# Nanobody design against an EF-hand domain-containing protein

The target is a mammalian EF-hand domain-containing protein, or possibly one domain of it. Its binding site spans helices and an adjoining loop, mixing methionines with polar and acidic residues.

Target sequence: MDHSNIVSMFEMMDTSNKGTISFVQYREGLKTLGLLNEDEVLKDDGHAITLEKFRAEVCIRPASPQAFARKF

Starting nanobody: QVQLQESGGGLVQAGGSLRLSCAASGTSFIPDNMGWYRQAPGKERELVAGISIGGTAKYADSVKSRFTISRDNAKNTVYLQMNSLKPEDTAVYYCAALERSGRISLYWGQGTQVTVSS

Predicted structure:
Amino acid sequence: MDHSNIVSMFEMMDTSNKGTISFVQYREGLKTLGLLNEDEVLKDDGHAITLEKFRAEVCIRPASPQAFARKF
Amino acid sequence: QVQLQESGGGLVQAGGSLRLSCAASGTSFIPDNMGWYRQAPGKERELVAGISIGGTAKYADSVKSRFTISRDNAKNTVYLQMNSLKPEDTAVYYCAALERSGRISLYWGQGTQVTVSS
């Protein structure tokens, strides 16, 4: 996993420079990286997502099967 | 698929100015957030400036007050006005764009060289 692209994605999502992104941005970021299964439901605990949390989740998640499978 | 094409790089004397442009094509949607990154030899790529579709801008501390990012949504183009250039601004400058079309996708241009001579 390219850590600089992960940071860049977060930075580009965080346009107000708050140091956080929304839950929606976080979920879609994981999907884009191939790290969230299409049917997986993430829990939204109401907290904004820090770069530290985003990076940590990217580091521990296996690539999803959908990232490599063709859809029929 | 979004294609990003940078232009406006070159050689300039310290204290001078350059204006970079980046045009996005290959999409029927206006790209969401756009920005500029730079990478000097031996260094990691770093954010220089970003701008939202609504015009909210952010800057790296090292370029604040000297650089101005802007965008023209009708042309899907982002600009970086670089004033008071220093040799340490020498780098390849990359355009970046987020596209939102059901997913968030991050796209990169090929880069344009900026060289600031002392």

All structures and binding outcomes here come from a predictive model, and none is measured. Residues are numbered sequentially along each chain, without an antibody scheme. Every change is made in the nanobody, on the best version so far, called the working design.

## Met34Val, Leu98Trp, Arg103Phe, Ile104Arg

Q: Leu98 rests on target Met12 and Met13, Ile104 meets target Glu28 and Thr32, and Met34 and Arg103 only graze the surface. What do Met34Val, Leu98Trp, Arg103Phe and Ile104Arg do?

A: The predicted effect is negative, and no reliable binding arrangement emerges. Tryptophan may be too bulky beside the methionines, though any of the four changes could be responsible.

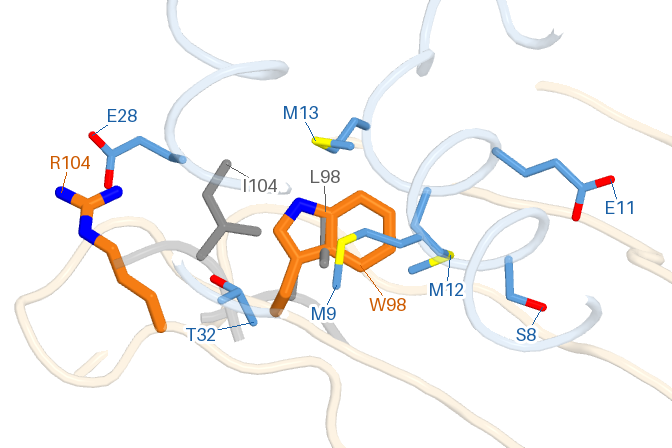
Ile104Arg and Leu98Trp are overlaid on the earlier pose near target Met12, Met13 and Glu28, with old side chains gray, new ones orange and target residues blue. The close-ups each come from a single predicted structure, whose polar contacts are dashed; only those that persist from model to model count as bonds in the text.

## Gly35Ser, Leu106Lys

Q: Gly35 skims target Met12, while Leu106 in CDR3 lies against target Ser8 and Met9. How do Gly35Ser and Leu106Lys fare?

A: By the model, this variant is less likely to bind, and its placement is uncertain. Burying lysine's charge against methionine is a plausible cost.

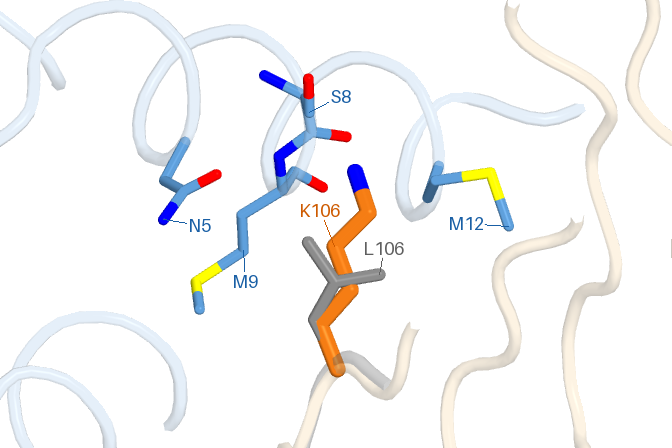
Leu106Lys is overlaid on the earlier pose beside target Ser8 and Met9.

## Met34Tyr, Lys58Tyr

Q: Lys58 in CDR2 hydrogen-bonds to the target backbone at Glu11 and Asp14, and Met34 grazes target Met12. What follows from Met34Tyr and Lys58Tyr?

A: The round has a negative predicted effect, leaving the new contacts unclear. A rigid tyrosine probably cannot bridge two backbone carbonyls as lysine's ammonium group can.

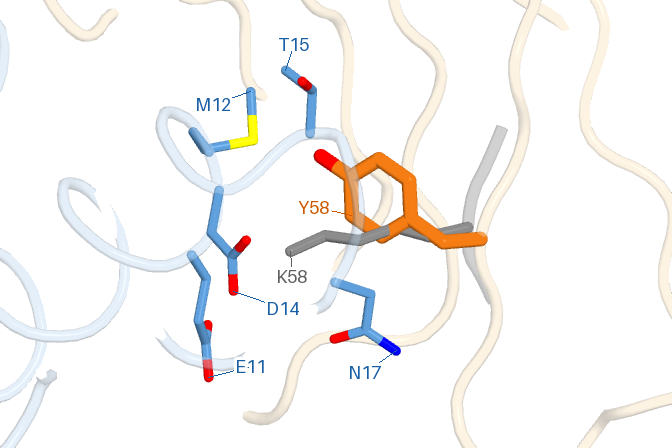
Lys58Tyr appears with target Glu11, Asp14 and Asn17.

## Arg100Val, Leu106Ile

Q: Arg100 in CDR3 has no lasting partner, whereas Leu106 covers target Ser8 and Met9. What about Arg100Val with Leu106Ile?

A: The model finds binding less likely and settles on no clear complex. Isoleucine is equally hydrophobic but branches closer to the backbone, which may spoil the fit.

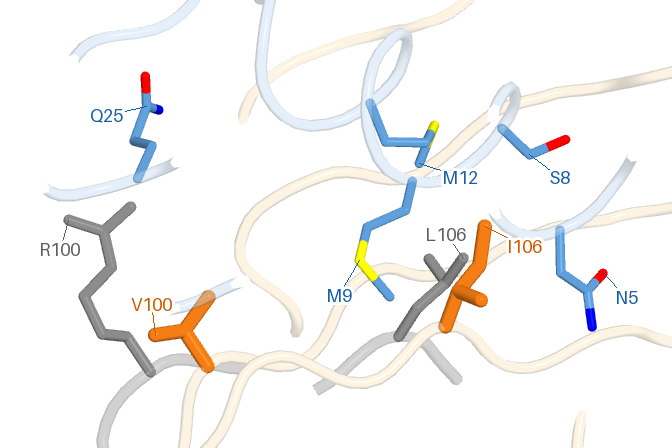
Leu106Ile and Arg100Val are shown with target Ser8, Met9 and Gln25.

## Arg100Glu, Ile104Thr

Q: Arg100 lacks a steady contact, while Ile104 leans on target Glu28 and hydrogen-bonds through its backbone to target Thr32. What do Arg100Glu and Ile104Thr bring?

A: The predicted effect is positive, and both join the working design. Glu100 gains a hydrogen bond to target Gln25, and Thr104 keeps isoleucine's contacts. The carboxylate-to-amide bond may explain the gain, although polar threonine may also suit its acidic neighbor better.

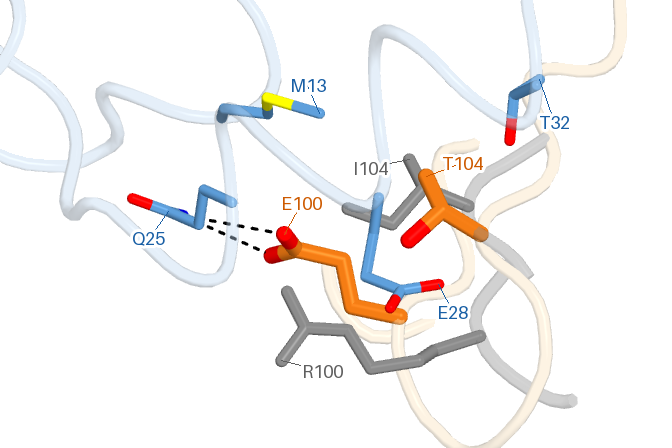
Ile104Thr and Arg100Glu appear with target Gln25, Glu28 and Thr32.

## Ser105Asn, Leu106Ile

Q: Ser105 brushes target Thr32, and Leu106 sits on target Ser8 and Met9. How does Ser105Asn with Leu106Ile compare?

A: The variant is much less likely to bind, by the model, and has no dependable placement. Isoleucine's shape is again a suspect, but asparagine could also disturb the loop.

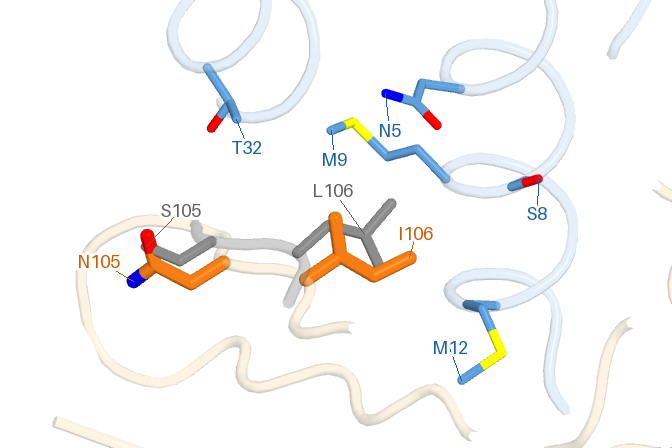
Leu106Ile and Ser105Asn are drawn with target Ser8, Met9 and Thr32.

## Asn33Tyr, Gly35Ser, Ala96Ser, Ser105Tyr

Q: Asn33 hydrogen-bonds to the backbone of target Met12, a residue Ala96 presses against and Gly35 skims. Ser105 brushes target Thr32. What happens with Asn33Tyr, Gly35Ser, Ala96Ser and Ser105Tyr?

A: A strongly negative effect is predicted, with no trustworthy contacts. Tyr33 may forfeit the hydrogen bond, while the serines may crowd the methionine with polar groups.

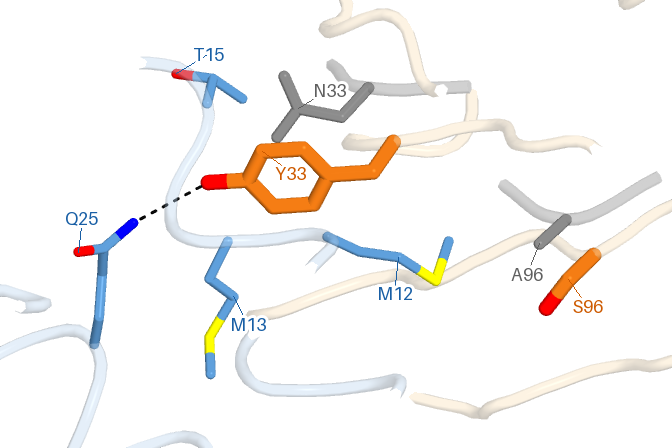
Asn33Tyr and Ala96Ser appear with target Met12 and Thr15.

## Ala97His, Ser105Asn

Q: In CDR3, Ala97 scarcely reaches target Met12, and Ser105 only brushes target Thr32. What comes of Ala97His and Ser105Asn?

A: Binding becomes far less likely in the model, and the complex is poorly defined. Such faint original contacts do not explain the loss, though an altered loop shape might.

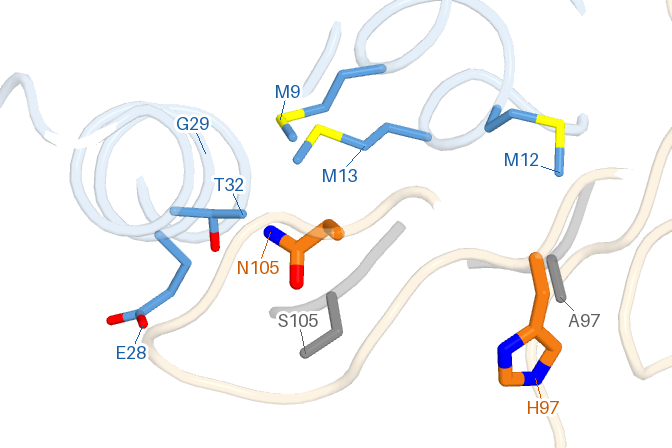
Ser105Asn and Ala97His are overlaid on the earlier pose near target Met12 and Thr32.

## Ser52Asp, Thr56Val, Leu98Trp, Arg103Gln

Q: Ser52 and, marginally, Thr56 touch target Thr15. Leu98 covers target Met12 and Met13, and Arg103 now forms a salt bridge with target Glu38. How do Ser52Asp, Thr56Val, Leu98Trp and Arg103Gln fare?

A: Their predicted effect is strongly negative, with no clear docking position. Possible causes include tryptophan's bulk, the lost ion pair and an added negative charge facing an acidic site.

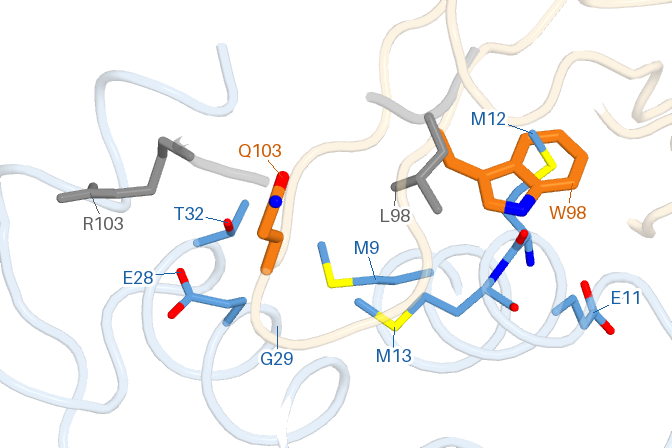
Leu98Trp and Arg103Gln are overlaid on the earlier pose near target Met12, Met13 and Glu28.

## Asn33Thr, Ile53Leu, Glu100Leu, Leu106Phe

Q: Asn33 bonds to target Met12's backbone and Glu100 to target Gln25. Leu106 meets target Ser8 and Met9, while Ile53 has no regular partner. What do Asn33Thr, Ile53Leu, Glu100Leu and Leu106Phe do?

A: The model makes this variant much less likely to bind and cannot place it reliably. Leu100's side chain cannot hydrogen-bond, and Phe106 may overfill its space.

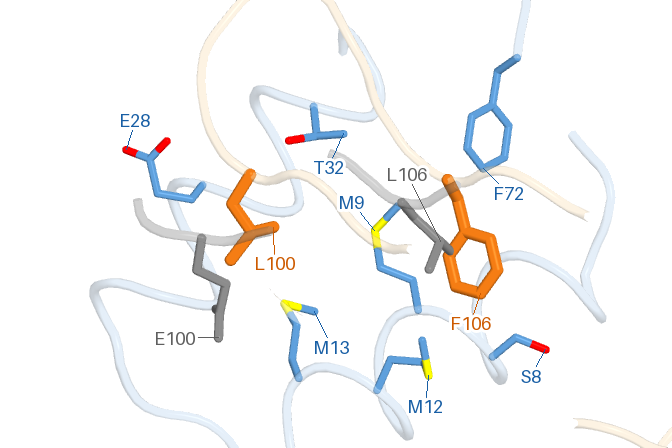
Leu106Phe and Glu100Leu are shown with target Ser8, Met9 and Met13.

## Gly35Leu, Leu98Phe, Arg103Gln, Leu106Tyr

Q: Leu98 and Leu106 cover the target's methionine patch, Gly35 borders it, and Arg103 pairs with target Glu38. What results from Gly35Leu, Leu98Phe, Arg103Gln and Leu106Tyr?

A: The predicted effect is large and negative, and the binding geometry is unresolved. Three larger side chains around one patch could hold the surfaces apart.

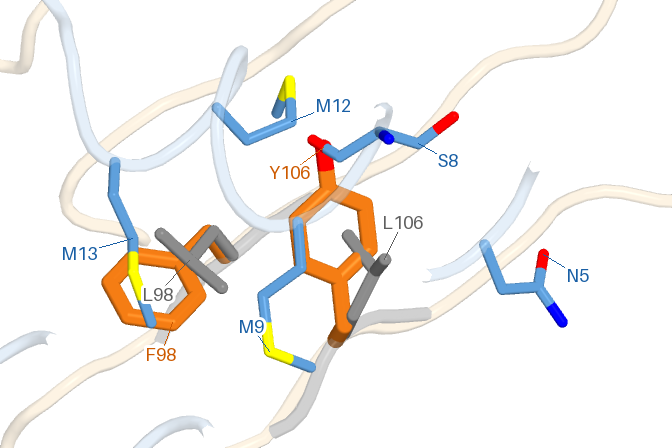
Leu106Tyr and Leu98Phe are overlaid on the earlier pose beside target Met9, Met12 and Met13.

## Thr56Gln, Lys58Leu, Ala97Ile, Thr104His

Q: Lys58 bonds to the target backbone at Glu11 and Asp14, Thr104 meets target Glu28 and Thr32, and Thr56 and Ala97 make glancing contacts. What about Thr56Gln, Lys58Leu, Ala97Ile and Thr104His?

A: By the model, binding is far less likely, with no convincing arrangement. Leucine cannot supply lysine's side-chain hydrogen bonds, which probably contributes.

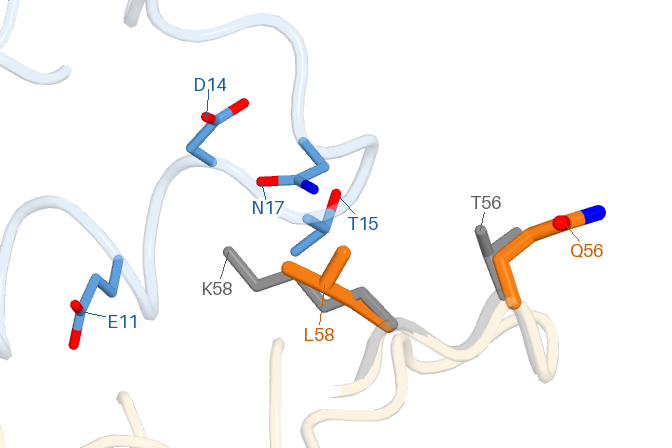
Lys58Leu and Thr56Gln are overlaid on the earlier pose near target Glu11, Asp14 and Thr15.

## Asn33Thr, Glu99Ser

Q: Asn33 in CDR1 bonds to target Met12's backbone and touches target Thr15, while Glu99 in CDR3 has no stable contact. How do Asn33Thr and Glu99Ser compare?

A: The pair has a positive predicted effect and enters the working design. Thr33 keeps both contacts and also packs against target Met12, perhaps through its methyl group. Ser99 remains unengaged, but removing a negative charge near an acidic site could also help.

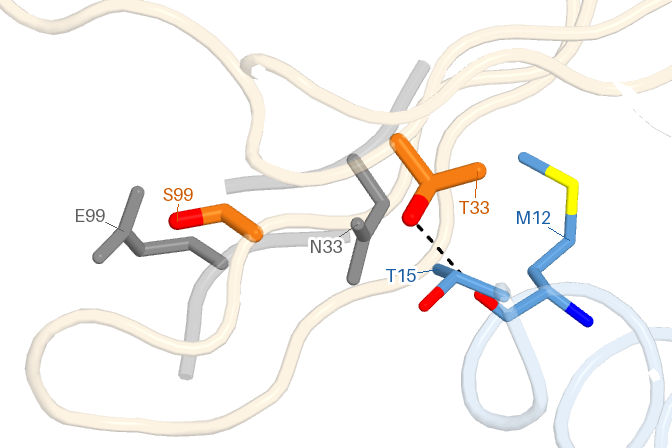
Asn33Thr and Glu99Ser appear with target Met12 and Thr15.

## Arg103Tyr, Leu106Ile

Q: Arg103 now lies near the like-charged target Arg70, and Leu106 reaches target Ser8, Met9 and Met12. What follows from Arg103Tyr and Leu106Ile?

A: The predicted effect is sharply negative, and the new contacts cannot be trusted. Every pairing with Leu106Ile has lost ground, suggesting a shape mismatch that outweighs any relief of repulsion.

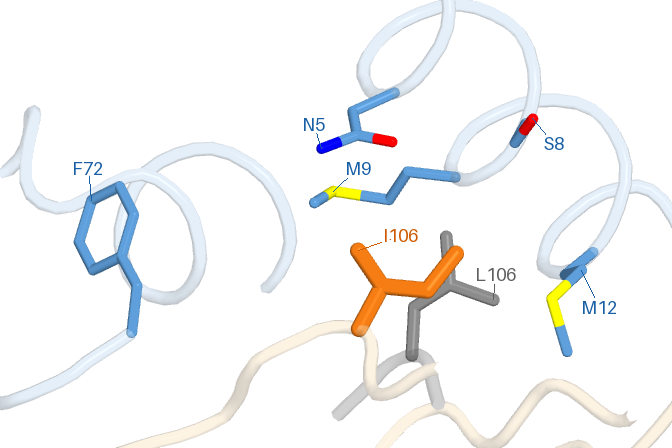
Leu106Ile is drawn with target Ser8, Met9 and Met12.

## Met34Phe, Leu106Val

Q: Met34 grazes target Met12, and Leu106 spans target Ser8, Met9 and Met12. What happens with Met34Phe and Leu106Val?

A: This variant is less likely to bind, by the model. Phe34 stays marginal, while Val106 retains only target Met9. Valine seems too short to span the patch.

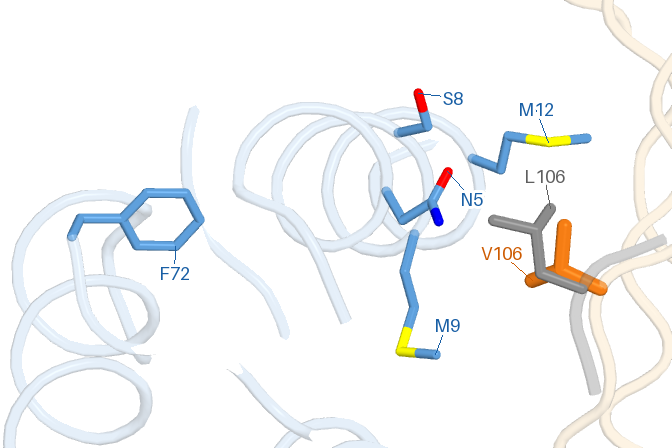
Leu106Val is shown with target Ser8, Met9 and Met12.

## Glu100Leu, Thr104Val

Q: Glu100 hydrogen-bonds to target Gln25, and Thr104 meets target Glu28 and Thr32. What do Glu100Leu and Thr104Val bring?

A: A large negative effect is predicted, without a well-defined complex. Both positions become nonpolar, probably sacrificing the glutamine bond and a hydroxyl suited to the acidic surroundings.

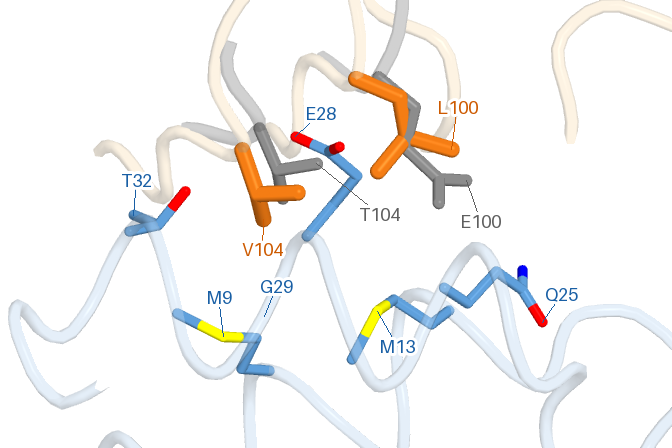
Thr104Val and Glu100Leu appear with target Gln25, Glu28 and Thr32.

## Pro31Phe, Met34Trp, Arg103Pro, Ser105Thr

Q: Pro31 and Ser105 have no steady partners here, Met34 grazes target Met12, and Arg103 sits near target Arg70. How do Pro31Phe, Met34Trp, Arg103Pro and Ser105Thr fare?

A: The model finds binding more likely, and all four are kept. Phe31 makes no lasting contact, Trp34 skims target Met12, and Pro103 and Thr105 brush target Thr32. These light contacts explain little. Reduced charge repulsion or a stiffer CDR3 may help, but no single change can be credited.

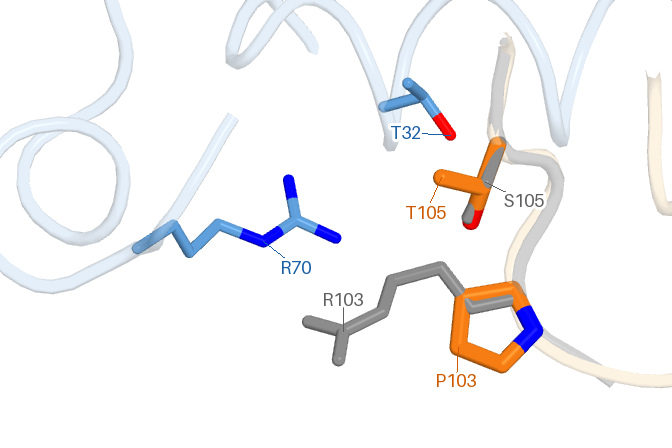
Arg103Pro and Ser105Thr are drawn with target Thr32 and Arg70.

## The resulting design and the target's preferences

The best design carries Pro31Phe, Asn33Thr, Met34Trp, Glu99Ser, Arg100Glu, Arg103Pro, Ile104Thr and Ser105Thr. By the model, it is far more likely to bind than the start, with moderate confidence in its interface.

Final sequence: QVQLQESGGGLVQAGGSLRLSCAASGTSFIFDTWGWYRQAPGKERELVAGISIGGTAKYADSVKSRFTISRDNAKNTVYLQMNSLKPEDTAVYYCAALSESGPTTLYWGQGTQVTVSS

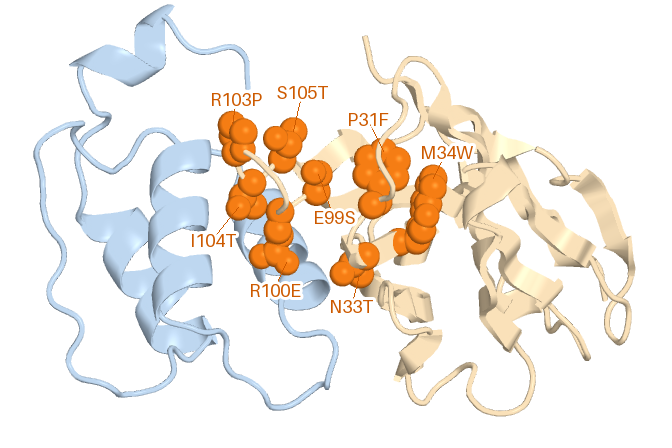
The final complex shows the target in pale blue and the nanobody in pale orange, with changed side chains as orange spheres.

The predictions favor a close aliphatic fit over target Met9, Met12 and Met13, supplied by the nanobody's small Ala96 and its leucines at 98 and 106. The unchanged framework contributes too: Tyr37 hydrogen-bonds to target Ser8 and Glu11, and Arg45 to target Ser4, Asn5 and Ser8, while Leu47 and Trp108 add packing.

Around that core, they favor polar nanobody residues: compact Thr33 and long, cationic Lys58 for the target backbone, Ser52 against target Thr15, Glu100 for target Gln25, and Thr104 beside target Glu28 and Thr32.

They disfavor variants that replace the nanobody's Leu106 or Lys58, put aromatics at 98, enlarge Gly35 or make position 100 hydrophobic. Because every round combines changes, these single-position preferences remain inferences.